# Mutating a helical minibinder against a histidine kinase

The surface covered by the binder is mostly helical, with small and aliphatic side chains interspersed among arginines and lysines, and it extends onto neighbouring loops and the C-terminal tail. It belongs to a histidine kinase, of which the sequence here may be a single domain. The binder, an 86-residue miniprotein, meets it with helices 1 and 3.

Target sequence: MMKVGDAMVKDIVTVDYRTPIREVCRIMGEKRIGSVLITREGKPYGIFTERDLVSKVLLEGNLDDEVGKYTSSPLITVSPDYSLREAAKIMADMKIKRLVVIENDEVIGIFTASDLAKAIAKAPLDF

Starting binder: SLAVDLAFLRAKRQAATALIRYFVEFEEADSDETDNAMLKDLKAAIKSANKVFKLDLSDDQREDLEIFKKGSEVAVARIEERKRRR

All structures and binding changes are computed rather than measured, and reflect how favorably each variant's modelled interface is rated. Each variant is built on and compared with the current lead, initially the starting binder. Mutations always refer to the binder.

## Helix 3 and the end of helix 1

G71I ranks far lower than the starting binder. Binder G71, in helix 3, only grazes target A117, I120 and A121, and with isoleucine there the complex cannot be modelled with confidence. The helices probably approach too closely to admit a large, branched side chain.

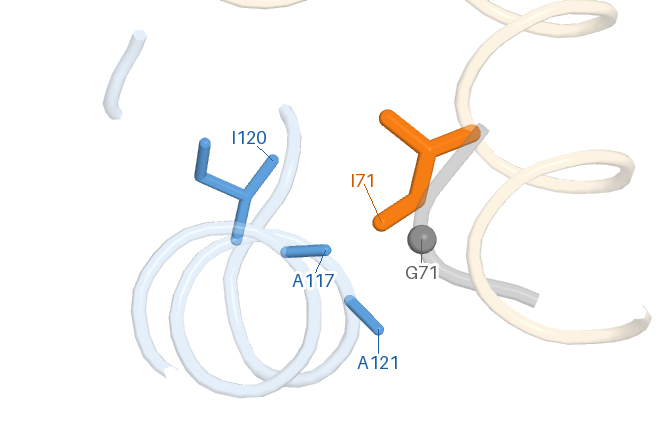
G71I beside target A117, I120 and A121, with the old side chain in gray, the new one in orange and target residues in blue. The close-ups each come from a single predicted structure, whose polar contacts are dashed; the description keeps to bonds found in a majority of the models.

With E28R, predicted binding is much weaker. Binder E28, in helix 1, rests against target R85 and forms a salt bridge with it, whereas the variant has no reliable pose. Placing one arginine opposite another plausibly turns attraction into repulsion.

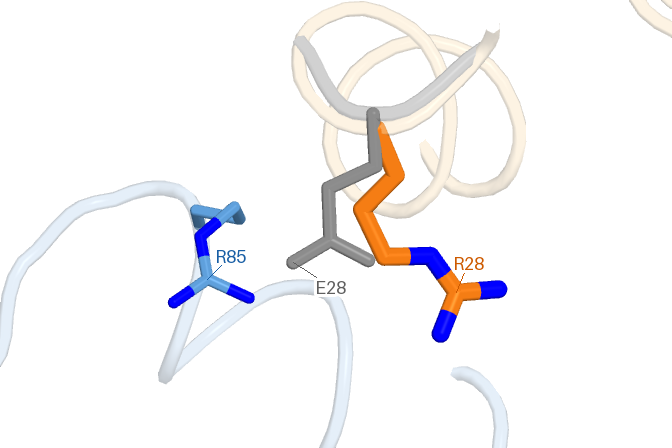
E28R and target R85.

## Around target K97 and in the binder's loop

T17D ranks higher. In helix 1, the hydrogen bond from binder T17 to target K97 becomes a salt bridge, while binder L9 loses touch with target E50. A carboxylate suits the lysine's positive charge, which likely accounts for the gain. This variant becomes the current lead.

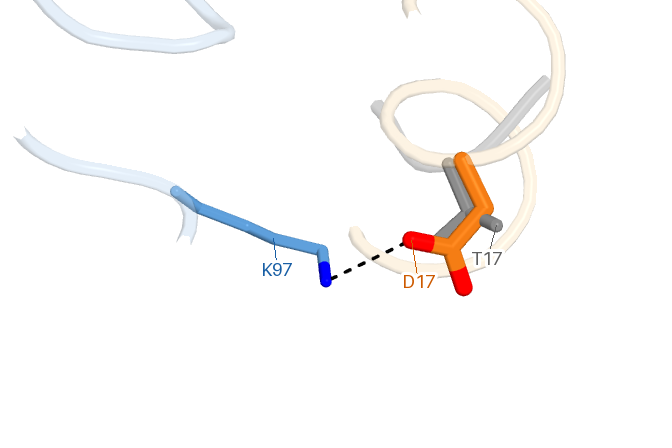
T17D and target K97.

Combining A16Y with R84K sends computed binding sharply down. Binder A16, in helix 1, lies against target K97, while binder R84, in helix 3, has no lasting contact with the target. The variant yields no dependable pose. Crowding by the tyrosine is a reasonable suspicion, but the two mutations are not separated.

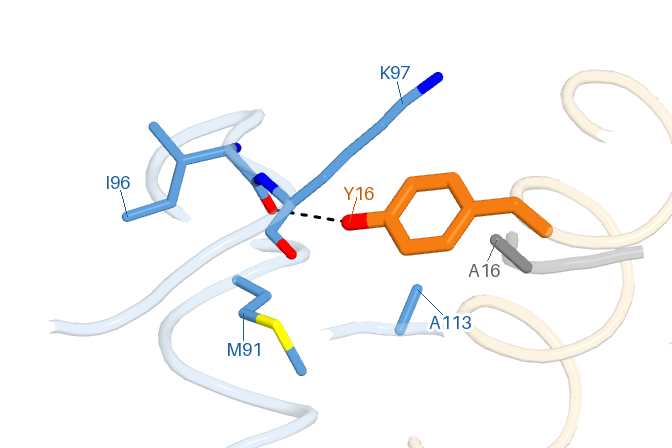
A16Y among target M91, I96, K97 and A113.

D17S is expected to hurt. Serine reduces the salt bridge with target K97 to a hydrogen bond, and binder R78 loses its hydrogen bond to the backbone of target P124. As with the original threonine, a neutral hydroxyl appears a poorer partner for the lysine than aspartate.

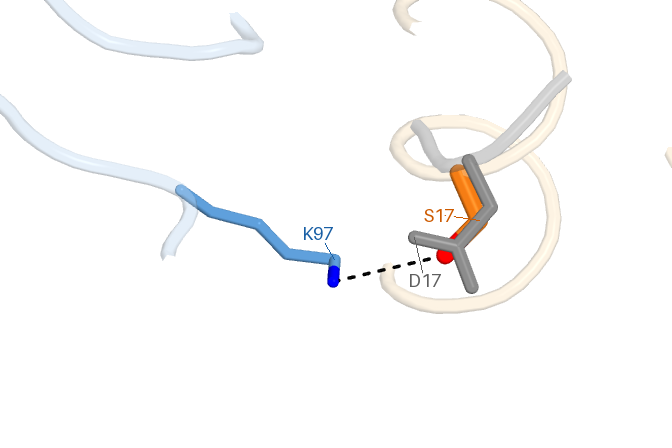
D17S and target K97.

D17E also ranks below the current lead. Glutamate keeps the salt bridge and additionally leans against target K97, so the contacts alone do not explain the decline. The longer, more flexible side chain may fit the spacing less well. D17 is retained.

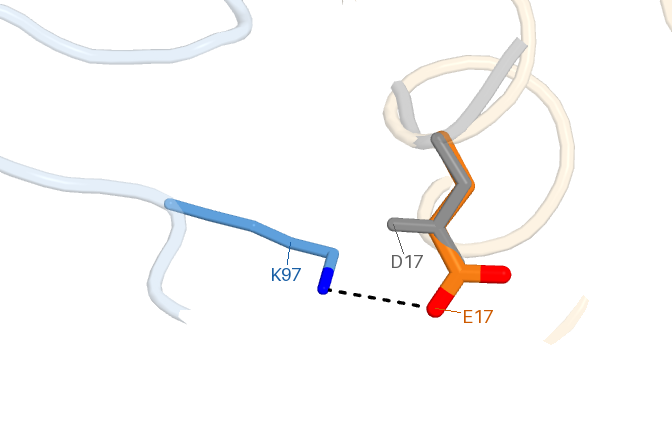
D17E and target K97.

S31T leaves computed binding essentially unchanged and is not adopted. Neither serine nor threonine at this loop position engages the target consistently. Binder E28 does lose its contact and salt bridge with target R85, suggesting that this pairing is dispensable and that E28R suffers mainly from the arginine it introduces.

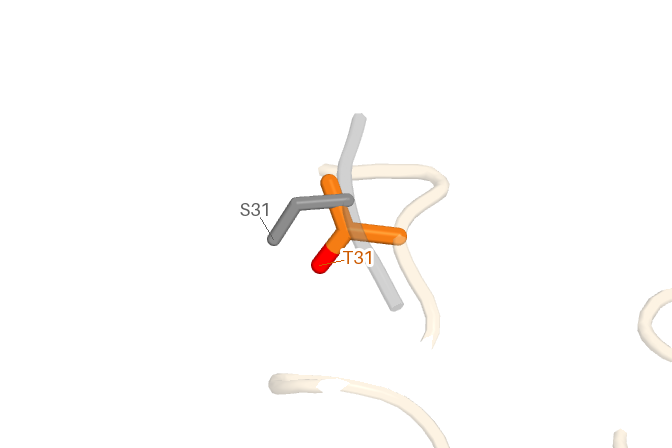
S31T, with no target residue near enough to be drawn.

For A16M, predicted binding is far weaker. Methionine keeps alanine's contact with target K97 and reaches target A113. Elsewhere, binder K12 comes near the like-charged target R98, and binder R78 shifts its backbone hydrogen bond from target P124 to A123. Despite the added contact, the larger side chain may disturb the seating of helix 1.

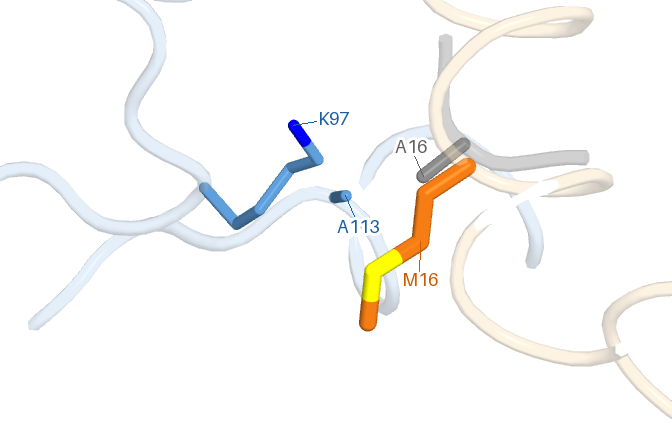
A16M with target K97 and A113.

## Helix 2 and the target's helical face

A37S and F53L together raise computed binding. Both lie in helix 2, and neither position holds a steady contact with the target before or after mutation. The only new interaction places binder K12 near target R98, a like-charge pairing that does not explain the gain. An indirect effect on the binder's fold is possible, but neither mutation can be credited alone. Both are carried into the current lead.

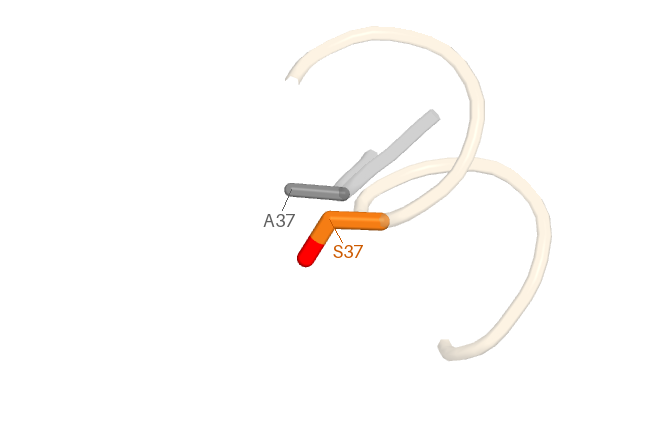
A37S, with no target residue within drawing range.

L19N ranks lower. Binder L19, in helix 1, sits against target A117, whereas asparagine touches I120 instead. Binder F23 gains contact with target A88, and the backbone hydrogen bond from binder R78 moves from target P124 to I120. A polar amide is probably a poor substitute for leucine on this nonpolar patch.

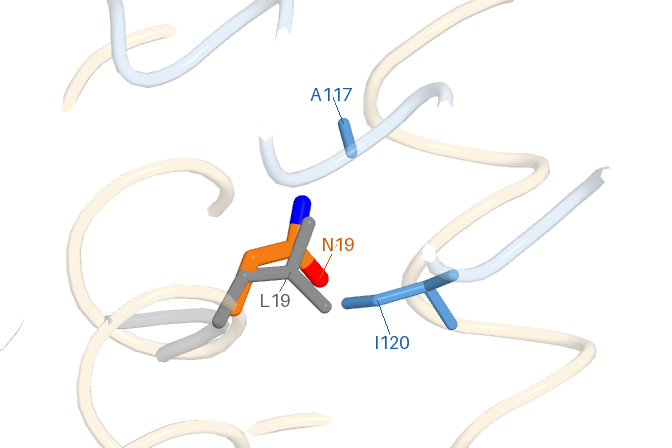
L19N beside target A117 and I120.

Predicted binding is weaker when R13E is paired with A16Q. Binder R13, in helix 1, lies against the like-charged target R51 and near K97, and glutamate instead forms a salt bridge with R51. Glutamine at position 16 touches target K97 and A113, as methionine does, and binder F23 again reaches target A88. Given the A16M result, bulk at position 16 may outweigh the better charge match, although R13E is not tested alone.

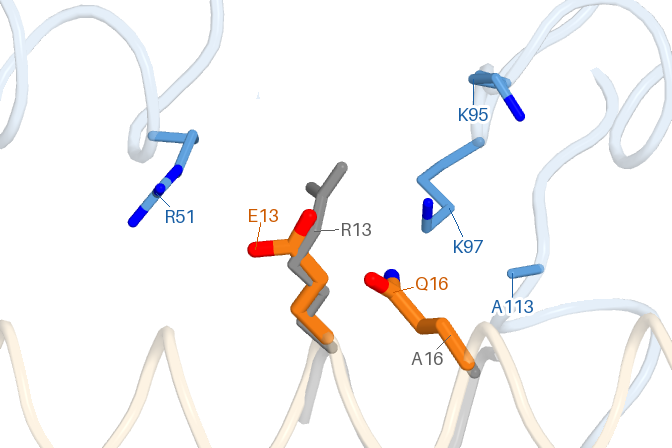
R13E and A16Q with target R51, K95, K97 and A113.

I20V lowers computed binding. Binder I20, in helix 1, nestles against target A88, M91, A92 and K97, and valine keeps all but K97. Binder R13 also loses contact with target R51, while binder A77 gains one with target L125. Valine is a methylene smaller and seems to fill this largely hydrophobic site less completely.

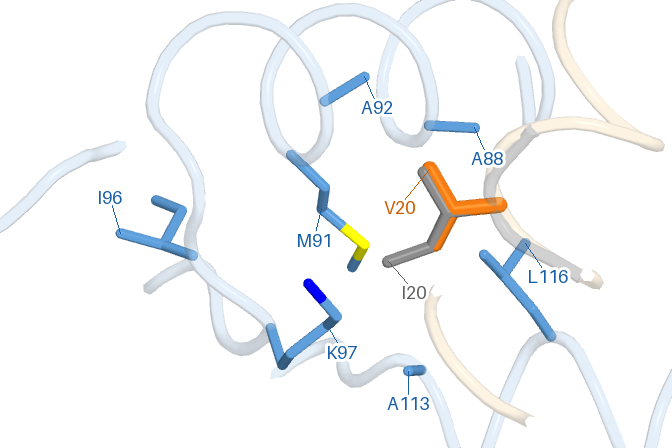
I20V among target A88, M91, A92, I96, K97, A113 and L116.

A75Q is expected to hurt substantially. Binder A75, in helix 3, makes only glancing contact with target I120, and the glutamine variant cannot be placed confidently. One turn along from G71, this position may likewise lack room for a long side chain, especially a polar one.

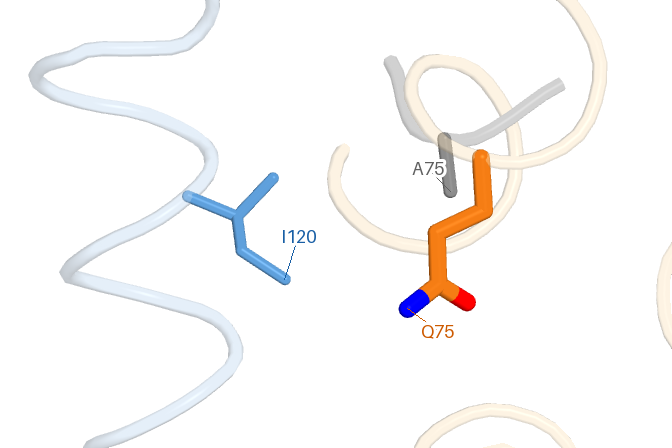
A75Q and target I120.

With F23E, predicted binding is stronger. Binder F23, in helix 1, contacts target L84, L116 and I120. Glutamate keeps L84 and L116, gives up I120, and adds R85 and A88. Meanwhile, binder L19 extends to target I120 and binder V74 to target A121. Removing the ring may let the helices settle closer, and the negative charge may suit target R85, although no salt bridge to it is modelled. E23 joins the current lead.

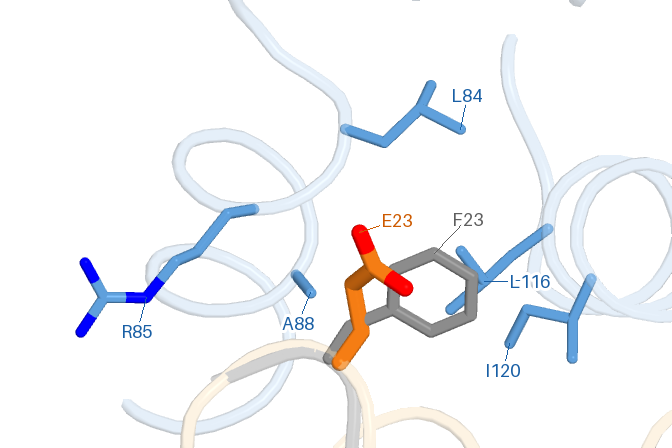
F23E with target L84, R85, A88, L116 and I120.

## Target R32, the C-terminal helix and the tail

D60N ranks about level with the current lead. Binder D60, in helix 3, forms a salt bridge with target R32, and asparagine stays in contact without that bridge. The charge pair apparently contributes little, perhaps because it is exposed to solvent.

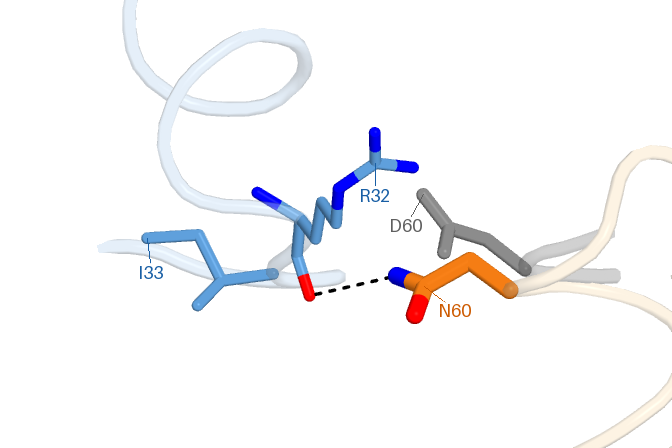
D60N near target R32 and I33.

D60I with I67T makes no appreciable difference to computed binding. Isoleucine at position 60 still touches target R32, again without a salt bridge. Further along helix 3, threonine preserves the contacts of binder I67 with target A117 and K118, plausibly because it is also β-branched. The pair is tolerated, though offsetting effects cannot be excluded.

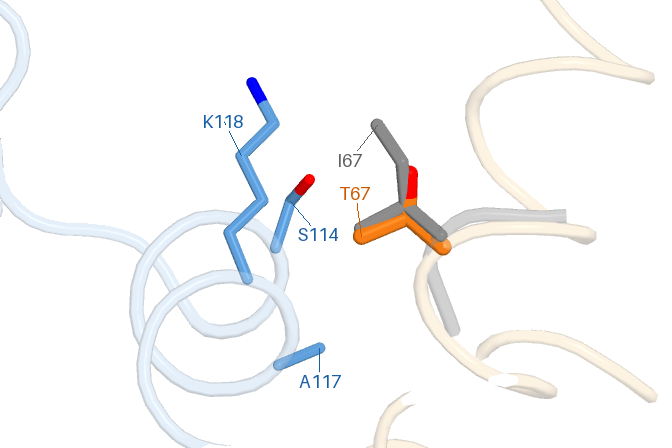
I67T beside target S114, A117 and K118.

Predicted binding also holds steady for D60K with G71A. Lysine gives up the salt bridge but lies along target R32 and I33, and alanine turns glycine's faint contacts with target A117, I120 and A121 into firmer ones. In this combination, position 71 appears to have room for a methyl group, in contrast to the bulk of isoleucine.

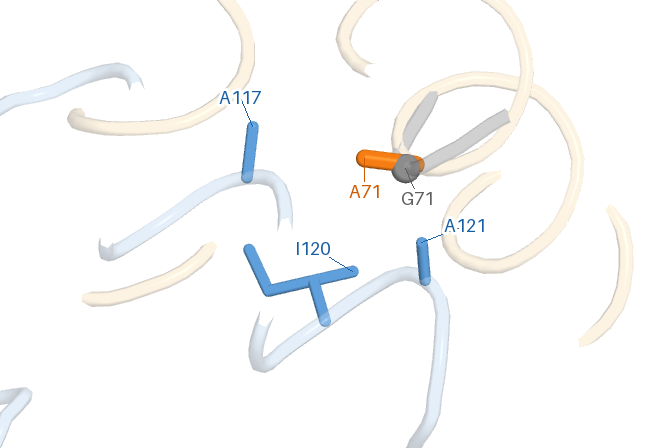
G71A with target A117, I120 and A121.

A77W leaves the ranking much as it is. Binder A77, in helix 3, only brushes target L125 and F127, whereas tryptophan rests on both, and binder R78 also meets F127. The target's tail may be too mobile for extra hydrophobic contact to count. Neither this variant nor those at position 60 are carried forward.

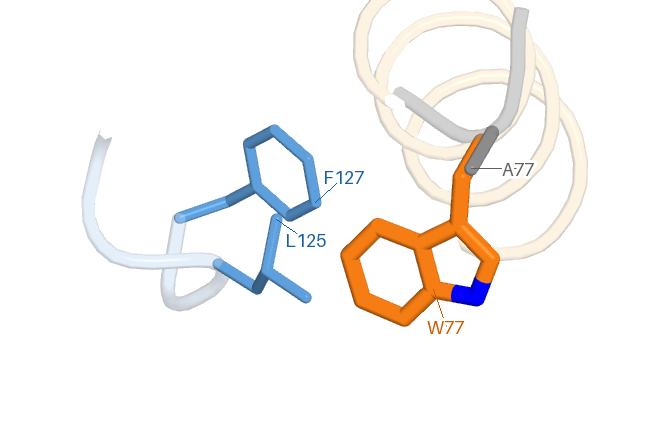
A77W with target L125 and F127.

Computed binding falls steeply with L19Y. In the current lead, binder L19 contacts target A117 and I120, and tyrosine leaves the complex without a credible pose. Together with L19N, this suggests a site that needs a nonpolar side chain but cannot accommodate a rigid phenol ring.

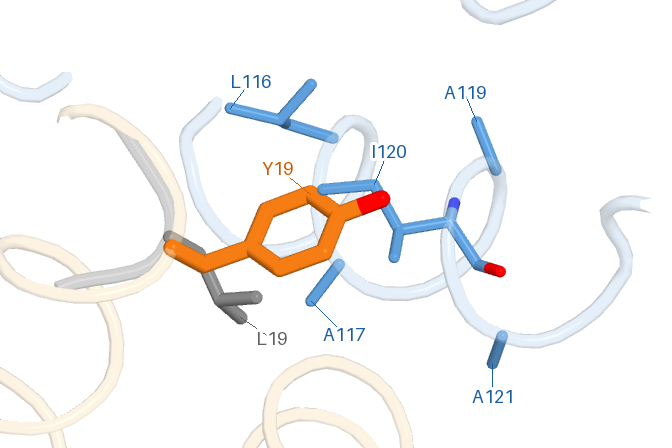
L19Y, overlaid on the earlier design's pose, with target L116, A117, A119, I120 and A121.

## The interface as a whole

The best design carries T17D, F23E, A37S and F53L. It ranks far higher than the starting binder, and its interface is predicted with confidence.

Best design: SLAVDLAFLRAKRQAADALIRYEVEFEEADSDETDNSMLKDLKAAIKSANKVLKLDLSDDQREDLEIFKKGSEVAVARIEERKRRR

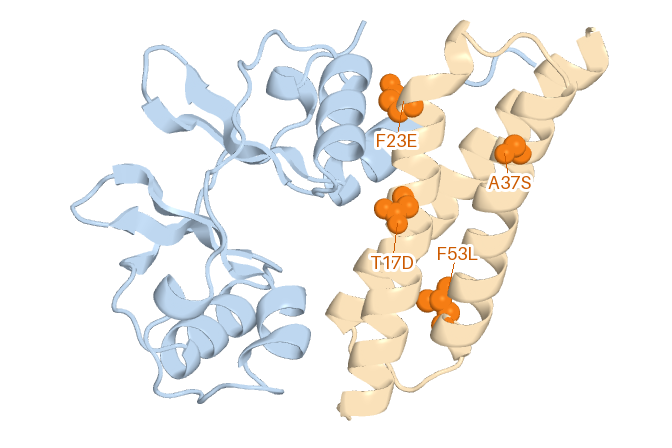
The final complex, with the target in pale blue, the binder in pale orange and side chains that differ from the start as orange spheres.

The predictions favor a closely fitted nonpolar core, with binder L19 against target A117 and I120, and binder I20 against target A88, M91, A92 and K97. Binder Y22, V24, F68 and V74 extend this packing, although they are not varied here. Around the core, the target's basic residues are best met by aspartate at binder position 17, opposite K97, and by glutamate rather than phenylalanine at position 23, beside R85. Binder position 60 accepts varied chemistry, and added bulk at position 77 brings no predicted benefit.

The mutations to avoid are those that crowd or weaken the core, or place arginine at binder position 28 opposite target R85. The predictions favor leucine over asparagine or tyrosine at binder position 19, isoleucine over valine at 20, and small residues where the helices appear to approach closely: alanine at 16 and 75, and glycine or possibly alanine at 71.